# Side-chain substitutions in a nanobody designed against a DUF6538 protein

The target was a DUF6538 domain-containing protein from Paracoccaceae.

Target sequence: MKPILRGTTYHLRKRVPQRYRPVEPRDTVWISLHTDSEKVAKAKAPAAWSELVEAWEAKLFGKEADAEQFFEAAK

Starting nanobody, numbered sequentially along its chain: QVQLQESGGGLVQAGSSLRLACAATGSTSGIKFMGWYRQAPGKQRGMVAIISNGGVPYYADSVKGRFTISRDNAKNTVYLQMNSLKPEDTATYYCHALLVLSDSGDGDVYEYWGQGTQVTVSS

A model of the two together, with the target as the first chain:
């Protein structure tokens, strides 16, 4: 992953994976790495991306985990 | 490539317990979540429980308090302890792995599925 200097801090620019489109309305996200050092940014980047994917997966679980149960109740 | 192998399904009476296991083999270093989905006949496949590589579990409301997911990172294996089983838990249970690959790609997200194991709970 290649950090991009944006103003005074490095960021990741990532396209949103198709799996997470139900819970992420943006097509592309910018993740601040909170540093002006490229070396520090490169070290932080994998963890920052993994944390976002983990947050998306948890949100998707909350949205979809009991959807079948609600469908059955409505019948 | 990741291969997922489920085990532990079967036919039991209501109120009984079962323990499912799912062993991951292959290129497992990118796994961020493993978990279980289930599908009963005539229904869509639904999320049951997932666990992060850090050990944080998530449960569907329909199984909270009865099911416990756990992970053995040394074996790349997740377990689903299913207690107080009900006829409504009858389904094919599928193991699922979510991977984030951060090598030469753009941190692509991949999913892998097991073949499924049948759980049947009779009255």
């Amino acid at each position: 992953m290649k950090p991009i200097l944006r103003g005074t801090t490095y960021h990741l620019r990532k396209r949103v994976p198709q799996r997470y489109r139900p819970v992420e309305p943006r097509d592309t996200v910018w993740i601040s790495l909170h540093t002006d050092s490229e070396k520090v940014a490169k070290a932080k980047a994998p963890a920052a991306w993994s944390e976002l994917v983990e947050a998306w997966e948890a949100k998707l679980f909350g949205k979809e985990a009991d959807a079948e149960q609600f469908f059955e109740a409505a019948k | 490539q990741v291969q997922l192998q489920e085990s532990g399904g079967g036919l039991v009476q209501a109120g009984s317990s079962l323990r499912l296991a799912c062993a991951a083999t292959g290129s497992t270093s990118g796994i961020k979540f493993m978990g279980w989905y289930r599908q009963a006949p005539g229904k869509q496949r639904g999320m049951v429980a997932i666990i992060s590589n850090g050990g944080v579990p998530y449960y569907a409301d329909s199984v909270k308090g009865r099911f416990t997911i756990s992970r053995d990172n040394a074996k790349n294996t997740v377990y689903l302890q299913m207690n107080s089983l009900k006829p409504e838990d009858t389904a094919t249970y599928y193991c699922h792995a979510l991977l984030v690959l951060s090598d030469s790609g753009d941190g692509d997200v991949y999913e892998y599925w097991g073949q499924g194991t049948q759980v049947t709970v009779s009255s």

Every structure and binding effect described here was predicted by computation, and none was measured.

## 1. Tyr58 to Asn

In the starting nanobody, CDR2 residue Tyr58 lay against target Ala58 and Phe61. Replacing it with Asn made no appreciable difference in silico, and the starting design remained the current lead. Asn58 kept the contact with Phe61 but lost Ala58, while binder Lys32 gained a contact with target Glu54. The aromatic ring therefore appeared dispensable.

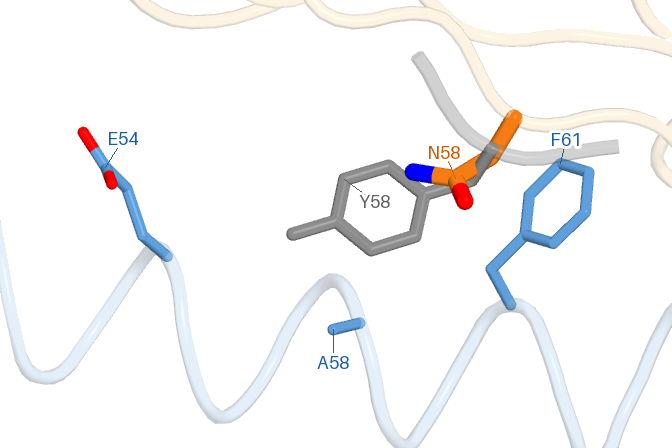
Tyr58 to Asn near target Glu54, Ala58 and Phe61, with the old side chain in gray, the new one in orange and target residues in blue. These views use one predicted model apiece and draw its polar contacts as dashes; the text goes by what most predictions agree on, which may be fewer bonds.

## 2. Leu98 to His

Leu98 of CDR3, which contacted target Arg19 and Glu57, was changed to His. The calculation strongly disfavored this variant. No reliable binding arrangement emerged, so the new contacts could not be assessed. A rigid, polar ring may have been a poor replacement for a side chain suited to the hydrocarbon portions of those charged residues.

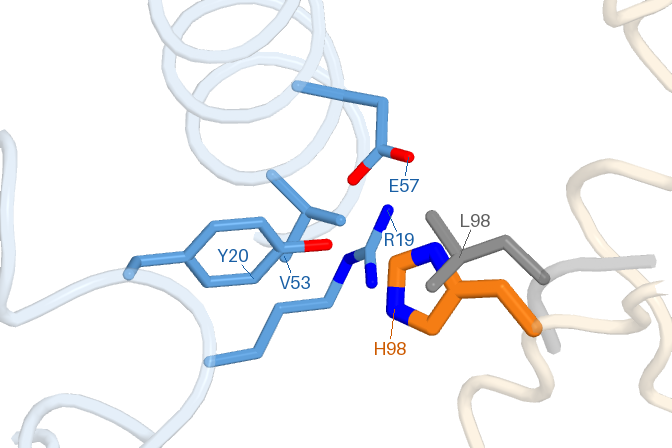
Leu98 to His, with target Arg19, Tyr20, Val53 and Glu57.

## 3. Phe33 to Ile

Ile was substituted for CDR1 residue Phe33, which rested on Glu54 and Glu57 in a helical part of the target. The variant underperformed the current lead in silico and could not be placed on the target with confidence. Because Ile is also nonpolar, the result suggested that the reach or flat shape of the ring mattered.

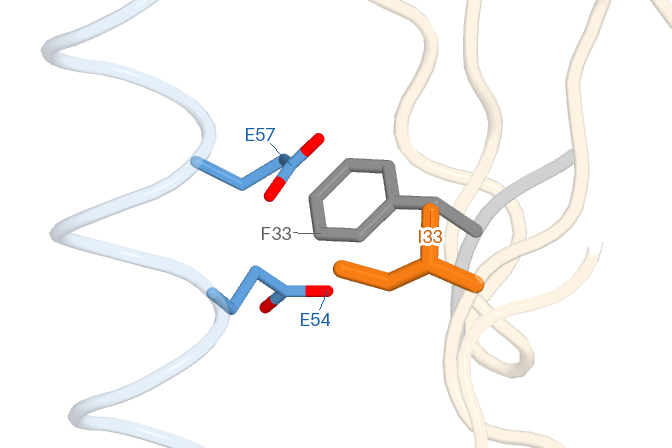
Phe33 to Ile, with target Glu54 and Glu57.

## 4. Ser52 to Ala

Ser52 of CDR2, which only grazed target Glu54, was trimmed to Ala. This substitution was disfavored by the calculation. Ala52 made no persistent target contact; elsewhere, binder Asp61 lost its backbone hydrogen bond to target Asp66, and binder Met47 reached target Glu64. A hydroxyl may suit the surroundings of an acidic side chain even when direct contact is slight.

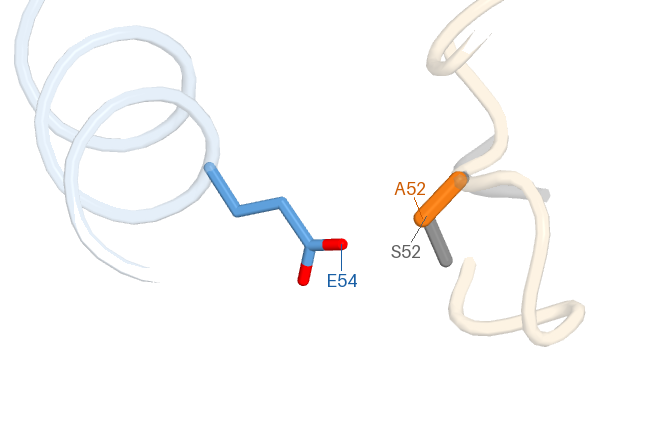
Ser52 to Ala beside target Glu54.

## 5. Asp106 to Thr

CDR3 residue Asp106, joined to target Lys14 by a backbone hydrogen bond, was replaced with Thr. The variant performed about as well as the current lead in silico and was not adopted. Thr106 had no lasting contact with the target, which implied that neither that bond nor the negative charge contributed much.

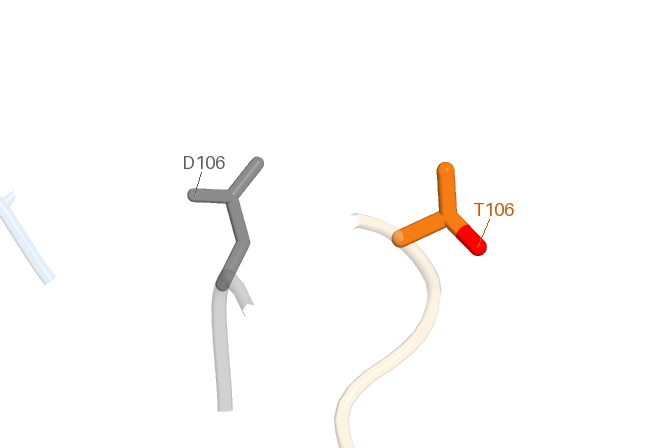
Asp106 to Thr, with the previous binder superimposed on the new pose and no target residue close enough to show.

## 6. Asp108 to Gly

Asp108, also in CDR3, had no consistent target contact and was changed to Gly. The calculation favored the substitution, and this variant became the current lead. Gly108 likewise did not engage the target, and binder Val109 lost its contact with target Tyr20, so the contacts did not explain the gain. Glycine may have allowed the loop a more comfortable backbone conformation.

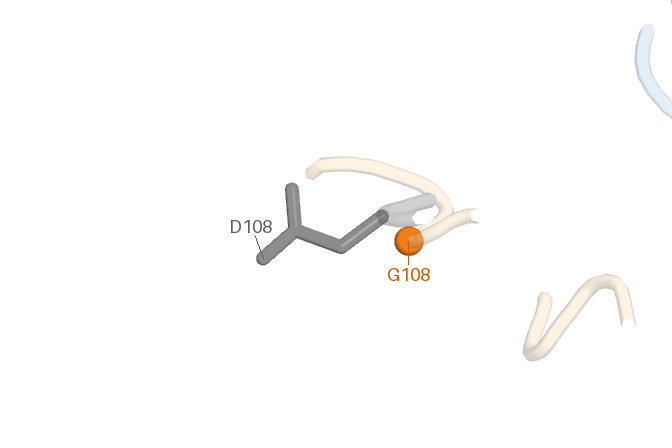
Asp108 to Gly, with no target residue near enough to be drawn.

## 7. Tyr58 to Trp

Binder Tyr58, in contact with target Ala58 and Phe61, was enlarged to Trp. In silico, the variant underperformed the current lead. Trp58 retained both partners and added target Glu57 and Phe70, but the nanobody shifted. Binder Leu98 exchanged target Glu57 for Arg19, and binder Asp61 lost its backbone hydrogen bond to target Asp66. Accommodating the larger ring probably cost more than its extra contacts returned.

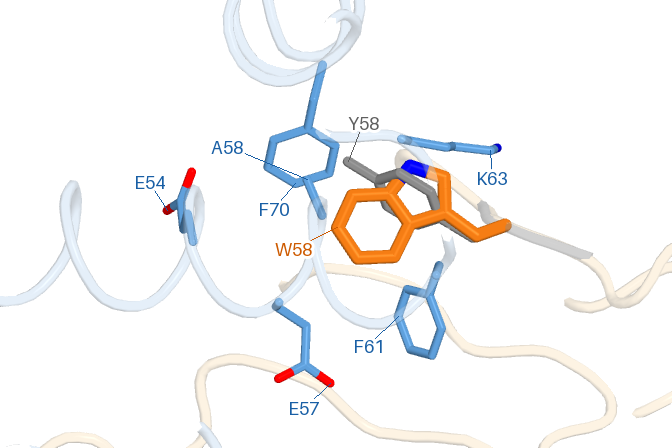
Tyr58 to Trp near target Glu57, Ala58, Phe61 and Phe70, with the previous binder superimposed on the new pose.

## 8. Tyr59 to Leu

The neighboring CDR2 residue, Tyr59, made marginal contact with target Phe61 and was replaced with Leu. This variant outperformed the current lead in silico and took its place, carrying Gly108 with it. Leu59 was just as peripheral to Phe61, and no other contacts changed, leaving the improvement without an evident cause at the interface.

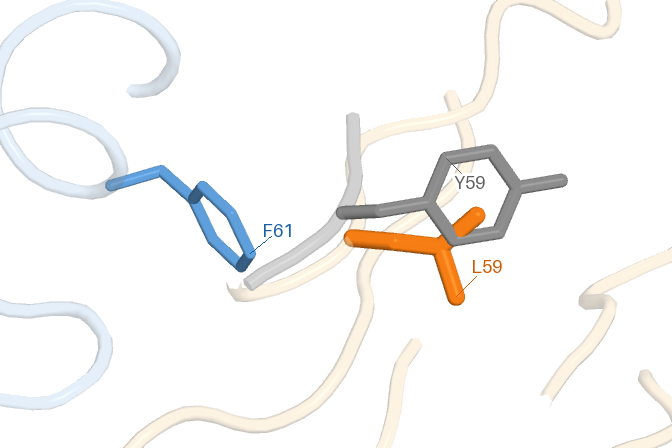
Tyr59 to Leu beside target Phe61.

## 9. Leu98 to Tyr

Tyr was introduced in place of binder Leu98, which in the current lead sat against target Tyr20 and Glu57. The variant underperformed by a wide margin in silico, and its position on the target was uncertain. Together with the His result, this suggested a site that accommodates a branched aliphatic side chain more readily than a polar aromatic one.

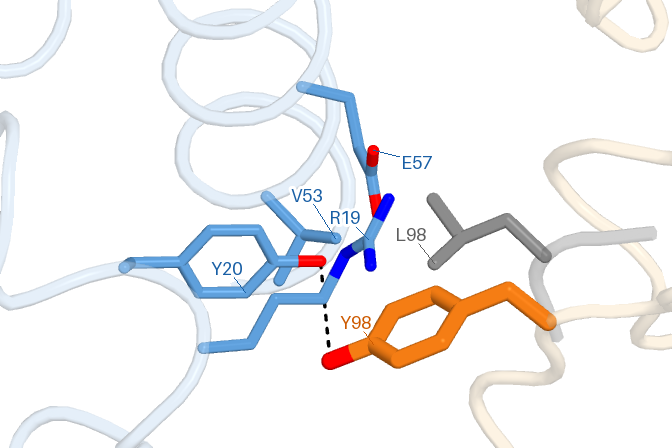
Leu98 to Tyr, with target Arg19, Tyr20, Val53 and Glu57.

## 10. Phe33 to Tyr

Changing binder Phe33 to Tyr added a hydroxyl to the ring that lay across target Glu54 and Glu57. The change was heavily disfavored by the calculation. Tyr33 retained only Glu57, and the nanobody moved. Although CDR3 gained contacts, binder Tyr58 left target Ala58, and binder Asp61 and Ser62 lost their backbone hydrogen bonds to target Asp66. The original arrangement apparently could not accommodate a polar group at the tip of the ring.

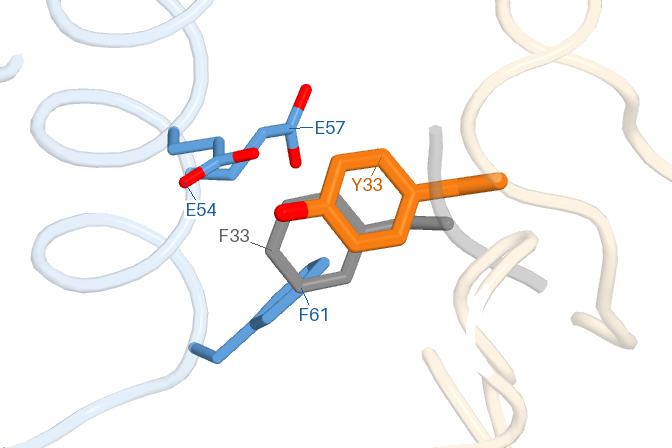
Phe33 to Tyr, with target Glu54, Glu57 and Phe61.

## 11. Gly107 to Leu

Gly107 of CDR3, which lightly brushed target Lys14 and Trp49, was replaced with Leu. The variant was favored by the calculation and became the current lead, retaining Leu59 and Gly108.

Leu107 nestled against target Met1, Ala45, Pro46 and Trp49 and formed a backbone hydrogen bond to Lys14. Other contacts rearranged: binder Ile50 reached target Glu57, Val100 reached Ser50, and Leu98 switched from Glu57 to Arg19, while binder Ser102 and Val109 left target Pro46 and Trp49, respectively. The likely benefit was burial of a hydrophobic patch that glycine had no side chain to cover.

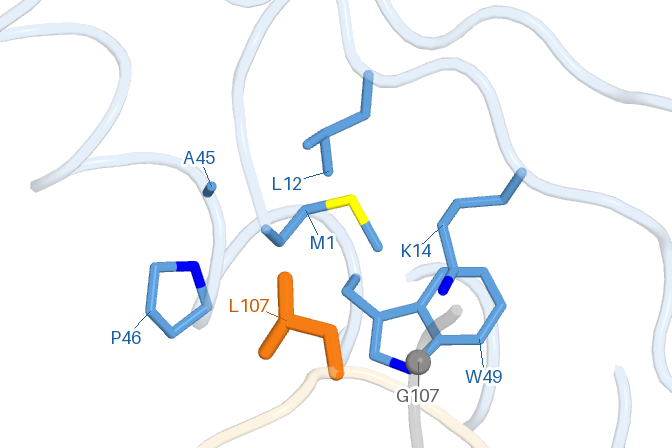
Gly107 to Leu among target Met1, Leu12, Lys14, Ala45, Pro46 and Trp49.

## 12. Phe33 to Asn

Binder Phe33, still resting on target Glu54 and Glu57, was changed to the smaller, polar Asn. This variant greatly underperformed the current lead in silico. Asn33 formed a hydrogen bond to Glu57, but the nanobody shifted, and binder Met47, Ile50 and Tyr58 lost their respective contacts with target Phe61, Glu57 and Ala58. Considered alongside Ile and Tyr, the result suggested that a flat, nonpolar ring helped seat the binder, even though its partners were acidic.

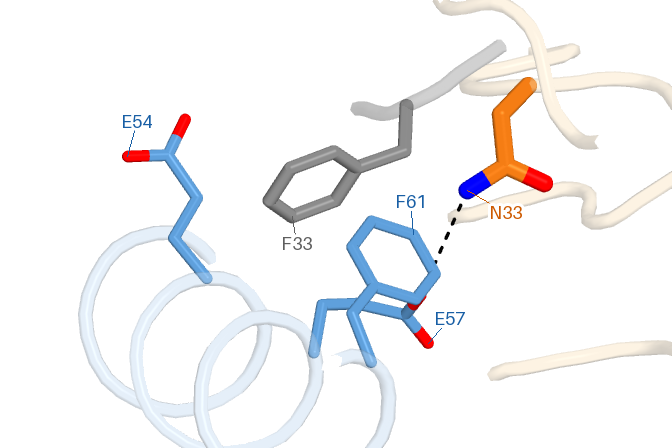
Phe33 to Asn, with target Glu54, Glu57 and Phe61.

## 13. Ser52 to Arg

Arg replaced binder Ser52, which was just within reach of target Glu54. The calculation strongly disfavored the substitution. Arg52 formed a salt bridge with Glu54, and CDR3 gained contacts with target Pro46 and Trp49. However, binder Ile50 and Tyr58 parted from target Glu57 and Ala58, and binder Asp61 lost its backbone hydrogen bond to target Asp66. The long side chain may have disturbed neighboring packing enough to outweigh the charge pairing.

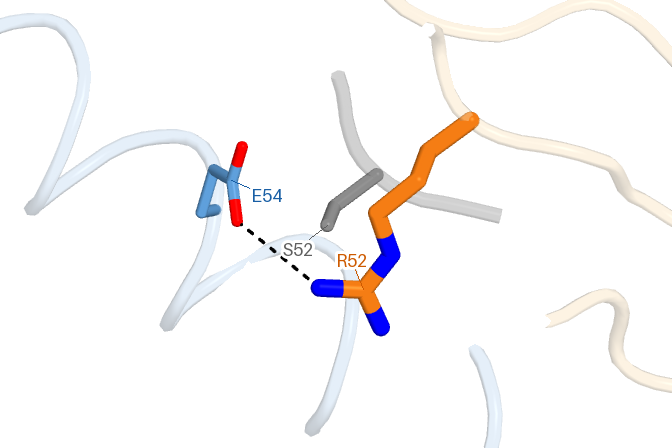
Ser52 to Arg beside target Glu54.

## 14. Gly108 to Val

Binder Gly108, which by this stage made a backbone hydrogen bond to target Trp49, was changed to Val. In silico, the variant underperformed severely. Val108 only skimmed Trp49, and the hydrogen bonds from binder Asp61 and Ser62 to target Asp66 disappeared. Since both Asp and Val fared worse than Gly, the loop probably benefited from a conformation or close approach that a side chain would hinder.

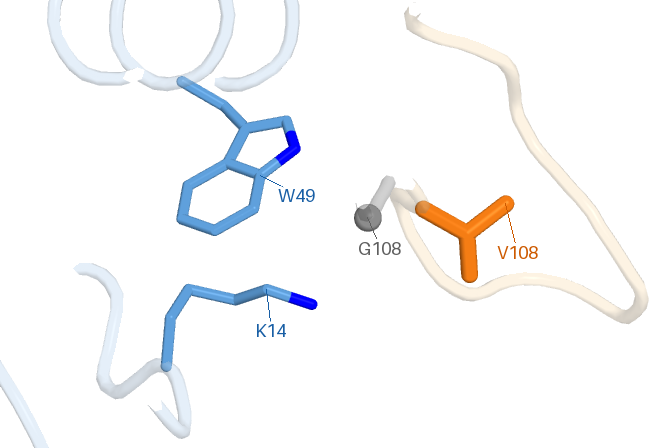
Gly108 to Val, with target Lys14 and Trp49.

## 15. Ser52 to Asn

Binder Ser52, with its slight contact to target Glu54, was replaced with Asn. The calculation was essentially indifferent to the change, and the current lead kept Ser. Asn52 formed a hydrogen bond to Glu54 without altering other contacts. Compared with Ala and Arg, it pointed to a preference for small polar side chains, with little to gain from an added bond.

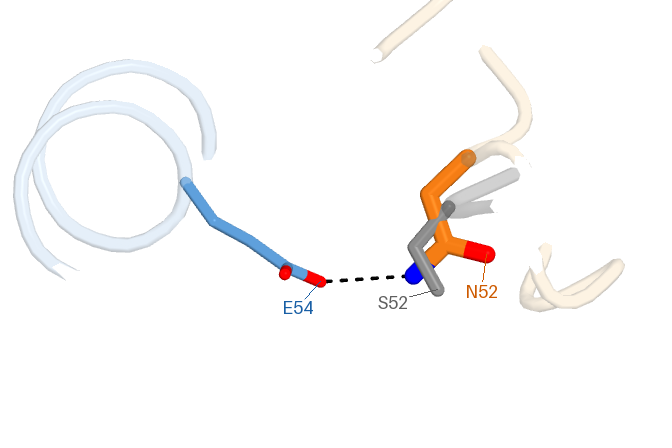
Ser52 to Asn beside target Glu54.

## 16. Glu111 to Tyr

CDR3 residue Glu111, which lay along target Arg19 and formed a salt bridge with it, was changed to Tyr. The variant was sharply disfavored by the calculation. Tyr111 still touched Arg19 but could not pair with its charge, and binder Asp61 and Ser62 lost their hydrogen bonds to target Asp66. The salt bridge thus appeared to be an anchor that packing alone did not replace.

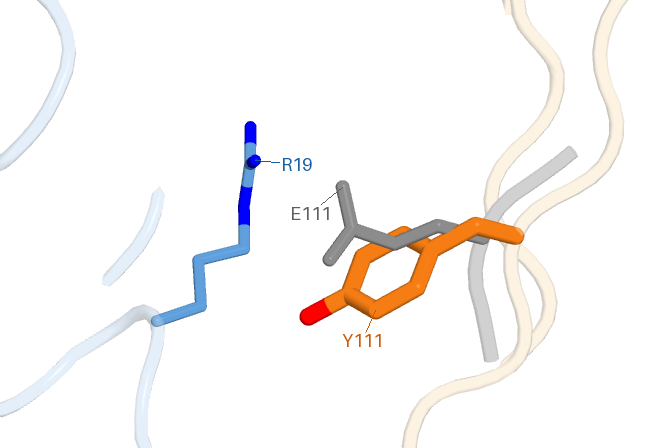
Glu111 to Tyr beside target Arg19.

## 17. Leu107 to Trp

Trp was substituted for binder Leu107, which covered target Met1, Ala45, Pro46 and Trp49 and made a backbone hydrogen bond to Lys14. The variant underperformed the current lead by a large margin in silico. Trp107 preserved those interactions and added a backbone hydrogen bond to Trp49. However, binder Gly108 lost its own bond to Trp49, and binder Leu98 and Val109 separated from target Arg19 and Tyr20. The bulky indole may have displaced the rest of the loop.

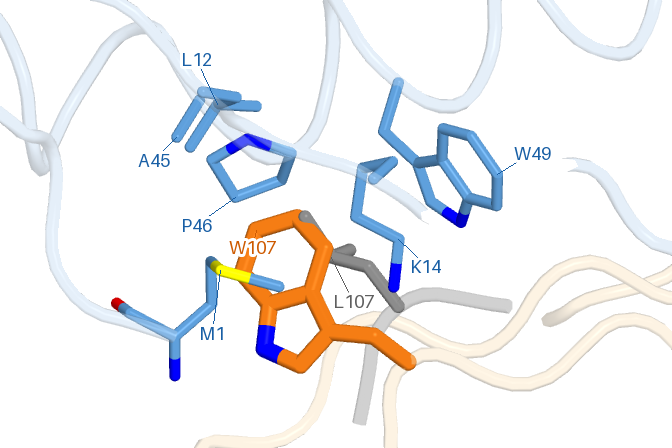
Leu107 to Trp among target Met1, Leu12, Lys14, Ala45, Pro46 and Trp49.

## Final design and target preferences

The best design was variant 11, which combined Tyr59 to Leu, Gly107 to Leu and Asp108 to Gly. It far outperformed the starting nanobody in silico, and its interface was predicted with confidence.

Final sequence: QVQLQESGGGLVQAGSSLRLACAATGSTSGIKFMGWYRQAPGKQRGMVAIISNGGVPYLADSVKGRFTISRDNAKNTVYLQMNSLKPEDTATYYCHALLVLSDSGDLGVYEYWGQGTQVTVSS

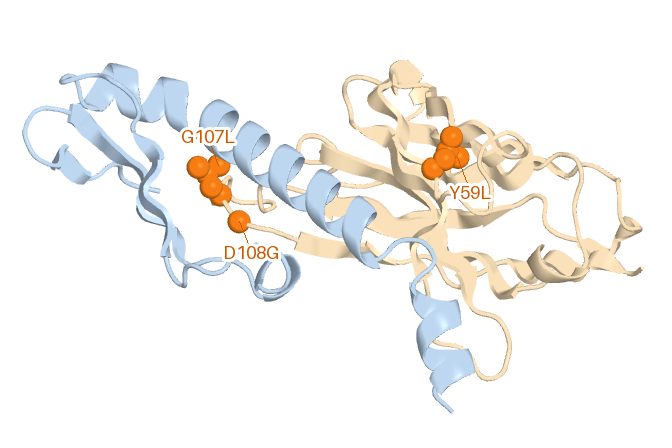
The complete final complex, with the target in pale blue, the binder in pale orange and side chains that differ from the start as orange spheres.

In CDR3, the predictions favored a medium-sized hydrophobic residue, Leu107, on the target patch formed by Met1, Ala45, Pro46 and Trp49, followed by Gly108 with its backbone bonded to Trp49. They also favored aliphatic Leu98 and acidic Glu111 against target Arg19. In CDR1, Phe33 was preferred to every alternative tested over target Glu54 and Glu57. In CDR2, the preferences were a small polar residue at 52, either Tyr or Asn at 58 against target Phe61, and, for unclear reasons, Leu over Tyr at 59.

Several unvaried positions also carried the modelled interface. Binder Lys32 paired with target Glu54, binder Tyr37 bonded to target Arg19, binder Met47 and Ile50 covered target Phe61, and binder Val100 and Val109 met target Val53. Framework Asp61 and Ser62 held target Asp66 through hydrogen bonds that were often lost in disfavored variants.

The predictions argued against polar rings at binder position 98, Trp at 58 or 107, Ala or Arg at 52, Asp or Val at 108, and exchanging the charge at 111 for Tyr. New contacts at a substituted residue often came with losses elsewhere, and the calculation favored side chains sized to fit the target without unseating the rest of the nanobody.